The target is Glyoxalase/bleomycin resistance protein/dioxygenase from Allomeiothermus silvanus, and the binder is a 63-residue minibinder.

Target sequence: MNKYLSRVSLYTPDLEPALEFYRSLGLEPRRELPARKGHRAVELGFSGSPGQASSEAACLILHDDPRRQFTDLEIEVEDVRELYKTLKLNPAILWLELPGEGADGWQATLRGPDGNVLHIHSS

Starting binder sequence: RRITGMEAELLNLRTTLVRFFDEDGRATRLYIHLTDDVQINIVISPDGRILMREEYPRLPRHQ

Structures and outcomes alike are computed: each verdict below is a prediction resting on a modelled interface, not a measurement.

## Step 1: G5→S and L34→D

The first step joins two mutations in the binder, G5→S on strand 1 and L34→D on strand 3. Together they are predicted to be deleterious, so the starting design stays the incumbent. In that design, G5 sits close to the target's F46 without much contact, while L34 rests against the target's F70. With both mutations in place, the model finds no dependable position for either new side chain. The old contacts don't show which change matters, or why.

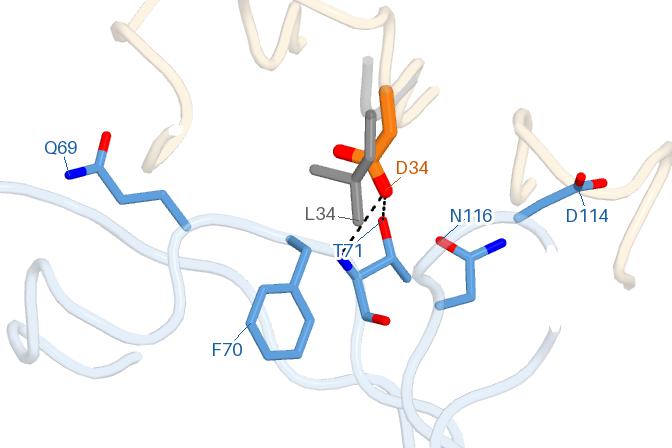
Close-up of L34→D, with the old side chain gray, the new one orange and the target's Q69, F70, T71, D114 and N116 blue. Throughout, dashed lines are the polar contacts of just the one model drawn; the text goes by what most predictions agree on, which may be fewer bonds.

## Step 2: Q39→N, V43→F and P57→E

These three mutations fall on the binder's strands 4 and 5, and with them the modelled interface deteriorates. The incumbent is unchanged. Before the step, the Q39 side chain hydrogen-bonds to the backbone of the target's Y11, V43 touches the target's F21, and the backbone of P57 hydrogen-bonds to the target's Q69. None of these contacts can be read with confidence afterwards. One possible reason is that asparagine, shorter than glutamine, reaches Y11 less well, but the step can't separate the three changes.

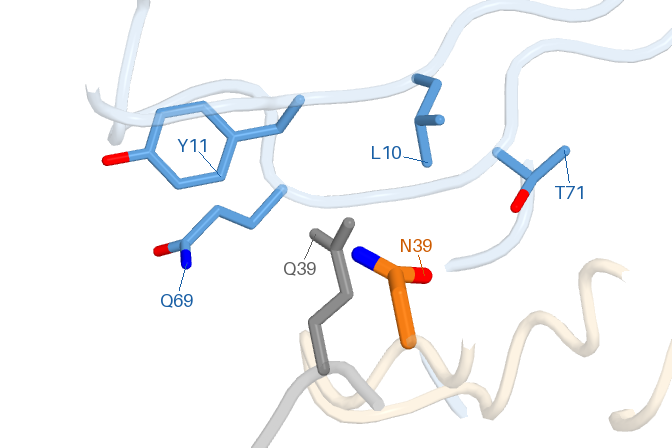
Close-up of Q39→N, the variant laid onto the earlier design's pose, with the target's L10, Y11, Q69 and T71.

## Step 3: R2→N, V18→G and L51→A

Here a loop residue and two strand residues of the binder change at once. Computed binding goes down, and the incumbent holds. R2 had only a marginal contact with the target's S47. V18, on strand 2, touches the target's V8, and L51, on strand 5, touches the target's F21. Glycine and alanine offer far less hydrophobic surface than valine and leucine, which may explain the loss. Which of the two matters more remains open.

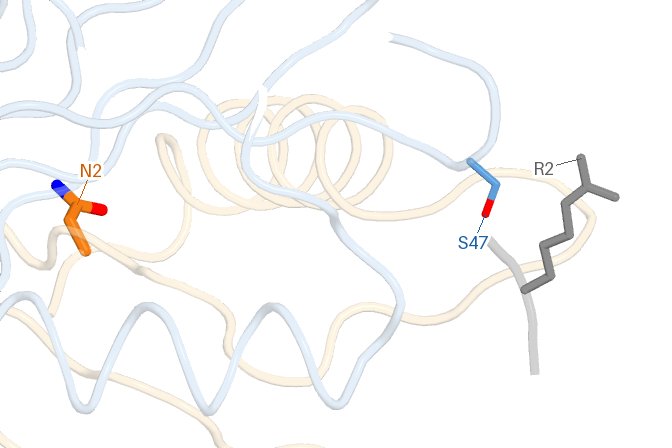
Close-up of R2→N, the variant laid onto the earlier design's pose, with the target's S47.

## Step 4: E7→K, I50→V and R53→H

This set is predicted to be neutral, and it is not carried forward. E7 lies on strand 1 of the binder, I50 in a loop and R53 on strand 5. None of them holds a steady contact with the target before the step, and none of their replacements does afterwards. With so little at stake at the interface, a flat result is unsurprising, even though E7→K reverses a charge.

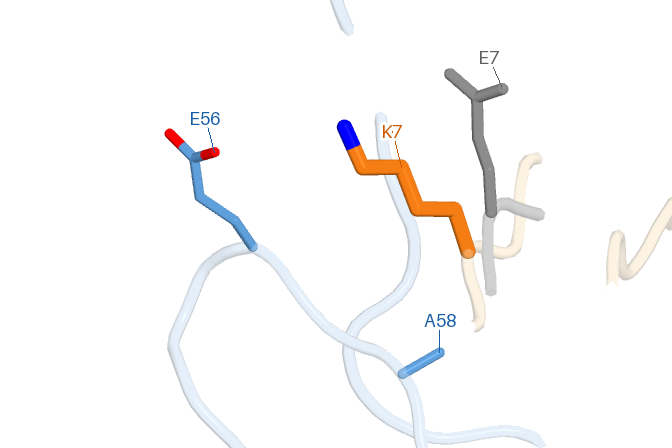
Close-up of E7→K, with the target's E56 and A58.

## Step 5: F20→V and L51→S

Two hydrophobic residues of the binder are replaced, one on strand 2 and one on strand 5, and the pair is expected to reduce affinity. The incumbent stays. F20 lies against the target's L27, and L51 against the target's F21. The model places neither replacement reliably. Valine is much smaller than phenylalanine, and serine is both smaller and more polar than leucine, so a loss of hydrophobic contact is a plausible reading. It can't be assigned to one position.

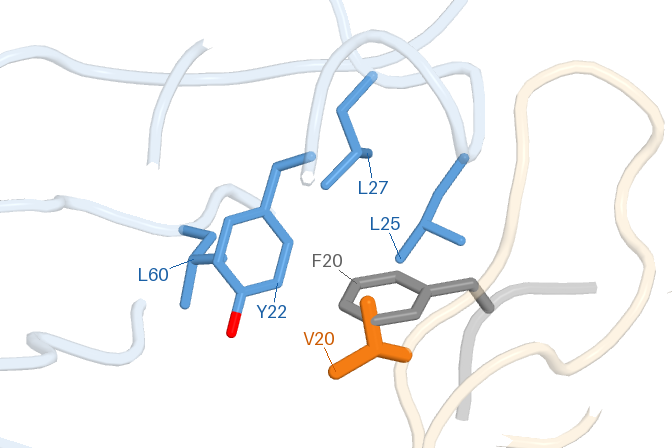
Close-up of F20→V, the variant laid onto the earlier design's pose, with the target's Y22, L25, L27 and L60.

## Step 6: G5→E and T16→I

Strand 1 takes a glutamate and strand 2 an isoleucine. The modelled interface deteriorates, and neither mutation is kept. G5 is near the target's F46, and T16 makes contact with the target's L73; after the step, neither position has a trustworthy placement. A negative charge beside an aromatic ring such as F46 is a likely handicap. Isoleucine, by contrast, looks compatible with L73, so its share in the result is unclear.

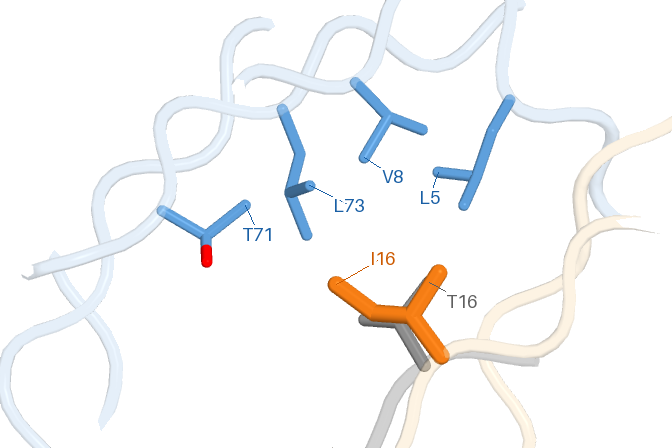
Close-up of T16→I, with the target's L5, V8, T71 and L73.

## Step 7: I3→L, E7→R and L59→R

This trio is predicted to be beneficial, and all three mutations enter the incumbent. In its loop, I3 touches the target's G26 and F46; L3 keeps both and adds L25 and L27. R7 comes only near the target's K3, which offers an arginine no obvious partner. At position 59, the leucine's contacts with the target's P66 and R67 and its backbone hydrogen bond to Q69 shrink to a loose approach to P66 and Q69. The wider hydrophobic contact of L3 is the likeliest source of the gain, though the step doesn't isolate it.

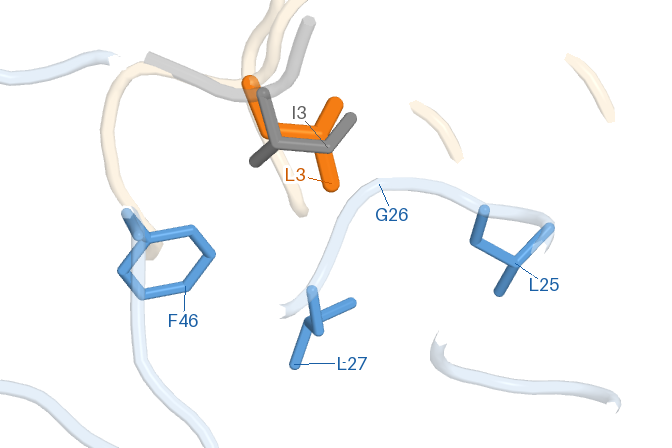
Close-up of I3→L, with the target's L25, G26, L27 and F46.

## Step 8: R2→Y, M6→L and R58→L

Computed binding goes down sharply with this set, and the incumbent from step 7 remains. M6, on strand 1, touches the target's V8, F46 and C59. The side chain of R58, in a loop, hydrogen-bonds to the backbone of the target's Q69 and D114. Leucine can't form such hydrogen bonds, so R58→L may well be costly. M6→L, a swap of one hydrophobic residue for another, is harder to judge, and R2 had little contact to lose.

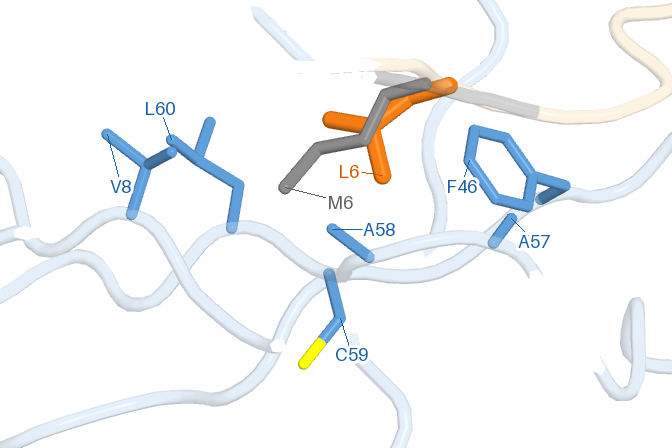
Close-up of M6→L, with the target's V8, F46, A57, A58, C59 and L60.

## Step 9: L3→H, L10→A and V18→T

Three hydrophobic side chains of the binder are exchanged for smaller or more polar ones. The combination is predicted to be strongly deleterious, and the incumbent stands. L3 had been in contact with the target's L25, G26, L27 and F46, L10 with L118, and V18 with V8. All of these contacts lose their reliable placement. The shared loss of hydrophobic character is a reasonable explanation, and it agrees with step 3, where V18→G also sits in an unfavourable set.

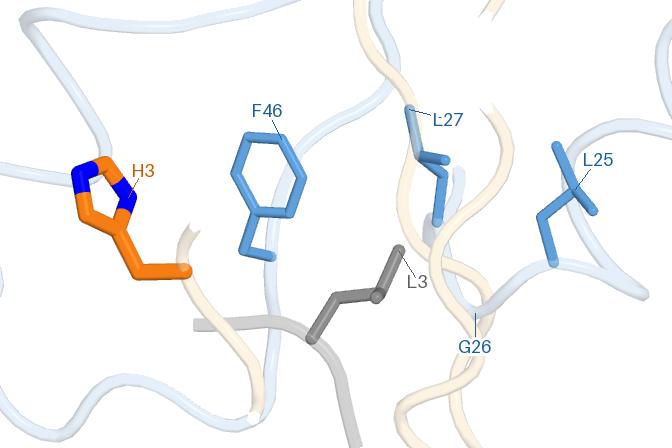
Close-up of L3→H, the variant laid onto the earlier design's pose, with the target's L25, G26, L27 and F46.

## Step 10: E9→K, L13→Y and F20→V

This step is expected to reduce affinity by a wide margin, so nothing is carried forward. E9 has no steady contact with the target. L13, in a loop, touches the target's I93 and P113, and its backbone hydrogen-bonds to N116. F20 now reaches both L27 and F46 of the target. Trimming F20 to valine again removes hydrophobic bulk, as in step 5, which may contribute. The part played by the larger tyrosine at position 13 can't be told apart.

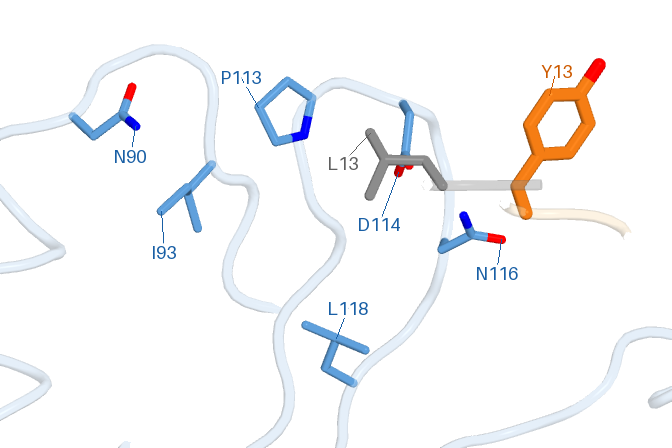
Close-up of L13→Y, with the target's N90, I93, P113, D114, N116 and L118.

## Step 11: L34→D, N41→S and Y56→I

The modelled interface improves, and all three mutations join the incumbent. L34 had rested against the target's F70 and N116, whereas D34 hydrogen-bonds to T71. S41 keeps only a slight contact with the target's L10, and I56 touches Y11 as well as P13. Elsewhere, M6 gains a backbone hydrogen bond with the target's A58. The polar link to T71 may help, but L34→D also appeared in the unfavourable step 1, in different company and a different background. It can't take the credit alone.

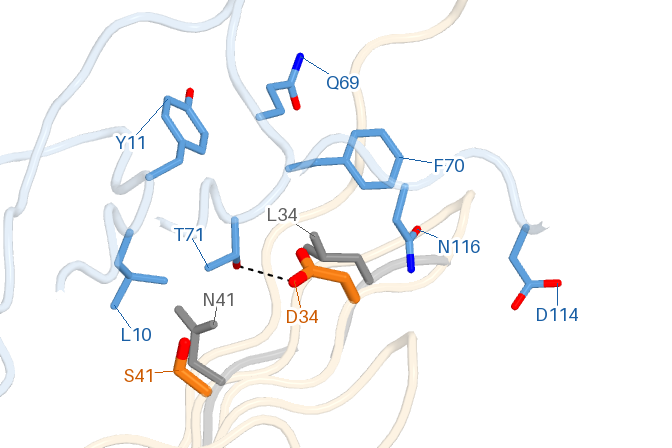
Close-up of L34→D and N41→S, with the target's L10, Y11, Q69, F70, T71, D114 and N116.

## Step 12: F20→L, P57→L and R59→E

Predicted binding is essentially unchanged, and the incumbent keeps its residues. L20 still touches the target's L25 and L27 but gives up L60. L57 stays as loosely placed near Q69 as the proline was, and E59 loses the backbone hydrogen bond to Q69 that R59 made. Small gains appear elsewhere, including M6 against the target's L27. Leucine is bulkier than valine, which may be why it is tolerated at position 20.

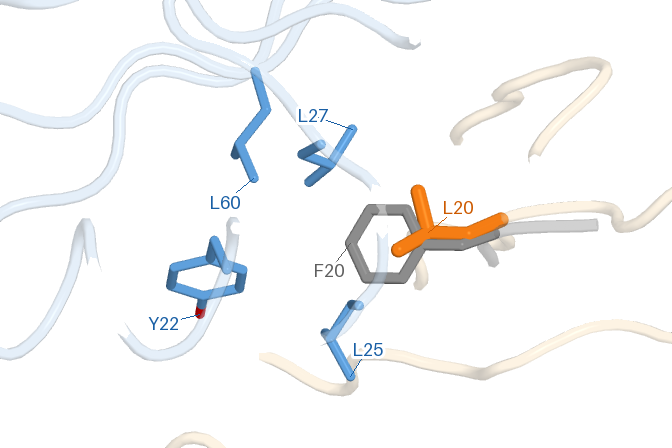
Close-up of F20→L, with the target's Y22, L25, L27 and L60.

## Step 13: L13→S and D34→Q

The pair is predicted to be deleterious, and the incumbent is retained. Q34 preserves the hydrogen bond to the target's T71. S13 merely comes near D114 and N116, where L13 had a firm contact with the first and a backbone hydrogen bond to the second. R59 also loses its backbone hydrogen bond to Q69. The weakened hold around position 13 is the more visible loss, although D34→Q can't be cleared.

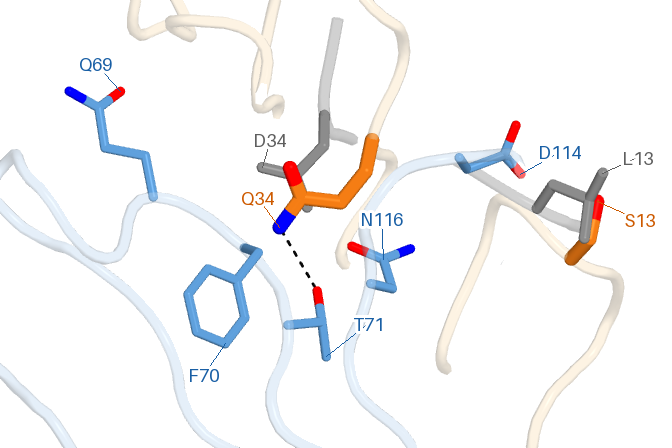
Close-up of D34→Q and L13→S, with the target's Q69, F70, T71, D114 and N116.

## Step 14: G5→S and L13→P

Computed binding goes up by a large margin, and both mutations are carried forward. S5 stays as close to the target's F46 as glycine was. P13 preserves the contact with D114 and the backbone hydrogen bond to N116. Meanwhile F20 loses its contact with the target's L25, and L51 its contact with F21. The listed contacts therefore don't explain the size of the gain, nor how the two mutations share it.

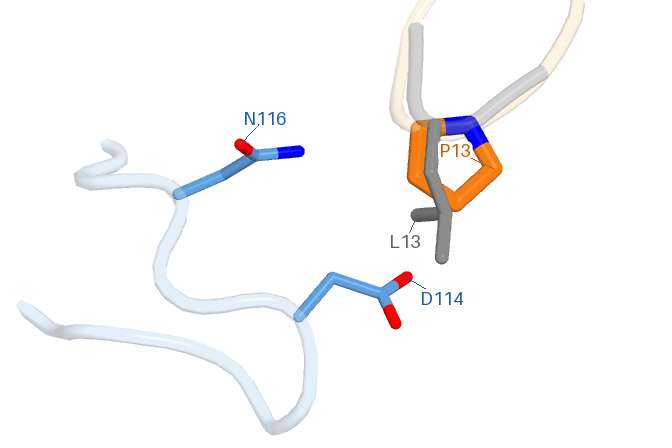
Close-up of L13→P, with the target's D114 and N116.

## Step 15: T4→V and V38→T

This exchange, on strands 1 and 4, is predicted to be neutral, and the incumbent does not change. V4 remains at the edge of the target's F46, just as T4 was, and position 38 has no steady contact with either residue. L3 picks up the target's L25, but that brings no predicted benefit.

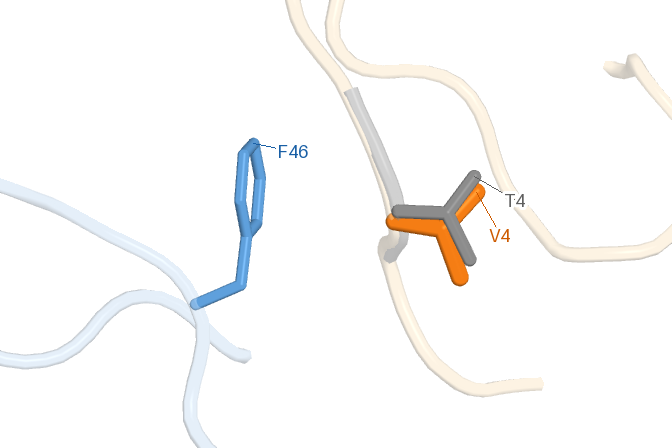
Close-up of T4→V, with the target's F46.

## Step 16: R58→M and R59→K

The modelled interface deteriorates, so both arginines stay. M58 still touches the target's Q69 and F70, but the hydrogen bond from the R58 side chain to the backbone of Q69 is gone. K59 keeps its backbone hydrogen bond to Q69. Methionine's lack of a hydrogen-bonding group is the likely weakness, in line with step 8, despite new contacts elsewhere.

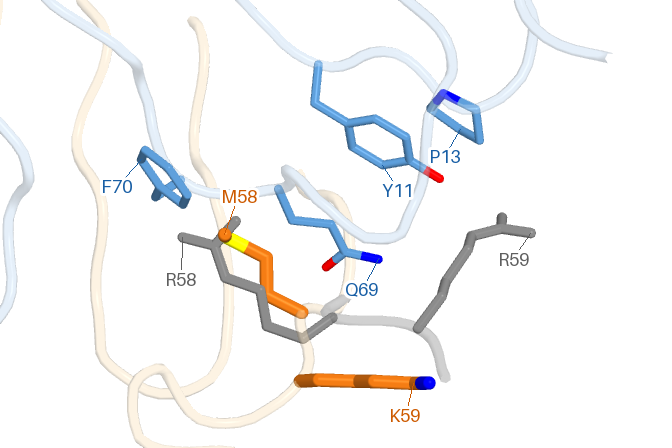
Close-up of R58→M and R59→K, with the target's Y11, P13, Q69 and F70.

## The final design

The overall best is the incumbent left by step 14, which carries I3→L, G5→S, E7→R, L13→P, L34→D, N41→S, Y56→I and L59→R. It is predicted to be far better than the start.

Final binder sequence: RRLTSMRAELLNPRTTLVRFFDEDGRATRLYIHDTDDVQISIVISPDGRILMREEIPRRPRHQ

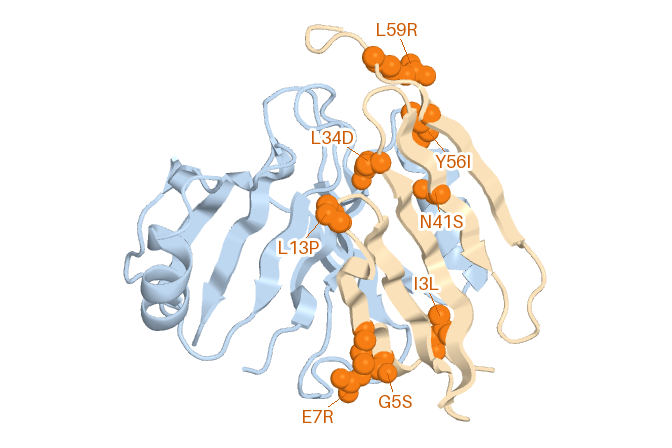
The whole final complex, target pale blue and binder pale orange, with the side chains that differ from the start as orange spheres.

## What this target wants from a binder

The predictions favor a hydrophobic core on the binder's first two strands and the loop before them. Position 3 suits leucine, facing the target's G26, L27 and F46. Methionine at 6, leucine at 10 and valine at 18 are best left alone, since every set that altered them fared worse. Position 20 wants bulk: phenylalanine serves, leucine seems tolerated, and valine appears only in unfavourable sets.

Around this core, polar contacts need the right partner. Position 58 favors arginine, whose side chain hydrogen-bonds to the backbone of the target's Q69. Glutamine at 39 does the same for Y11. Aspartate at 34 can bond to T71, though its benefit depends on company or background. In the final model, R7 forms a salt bridge with the target's E56. Position 59 looks more permissive, perhaps because its link to Q69 comes from the backbone.

Proline at 13 keeps the link to N116 and belongs to the most favourable step, while serine and tyrosine there sit in unfavourable ones. Position 5 accepts serine in that same step, but a charge beside F46 looks unwise. Above all, the predictions advise against shrinking or polarising the hydrophobic contacts. Because most mutations were tried in groups, these remain leads to test one at a time.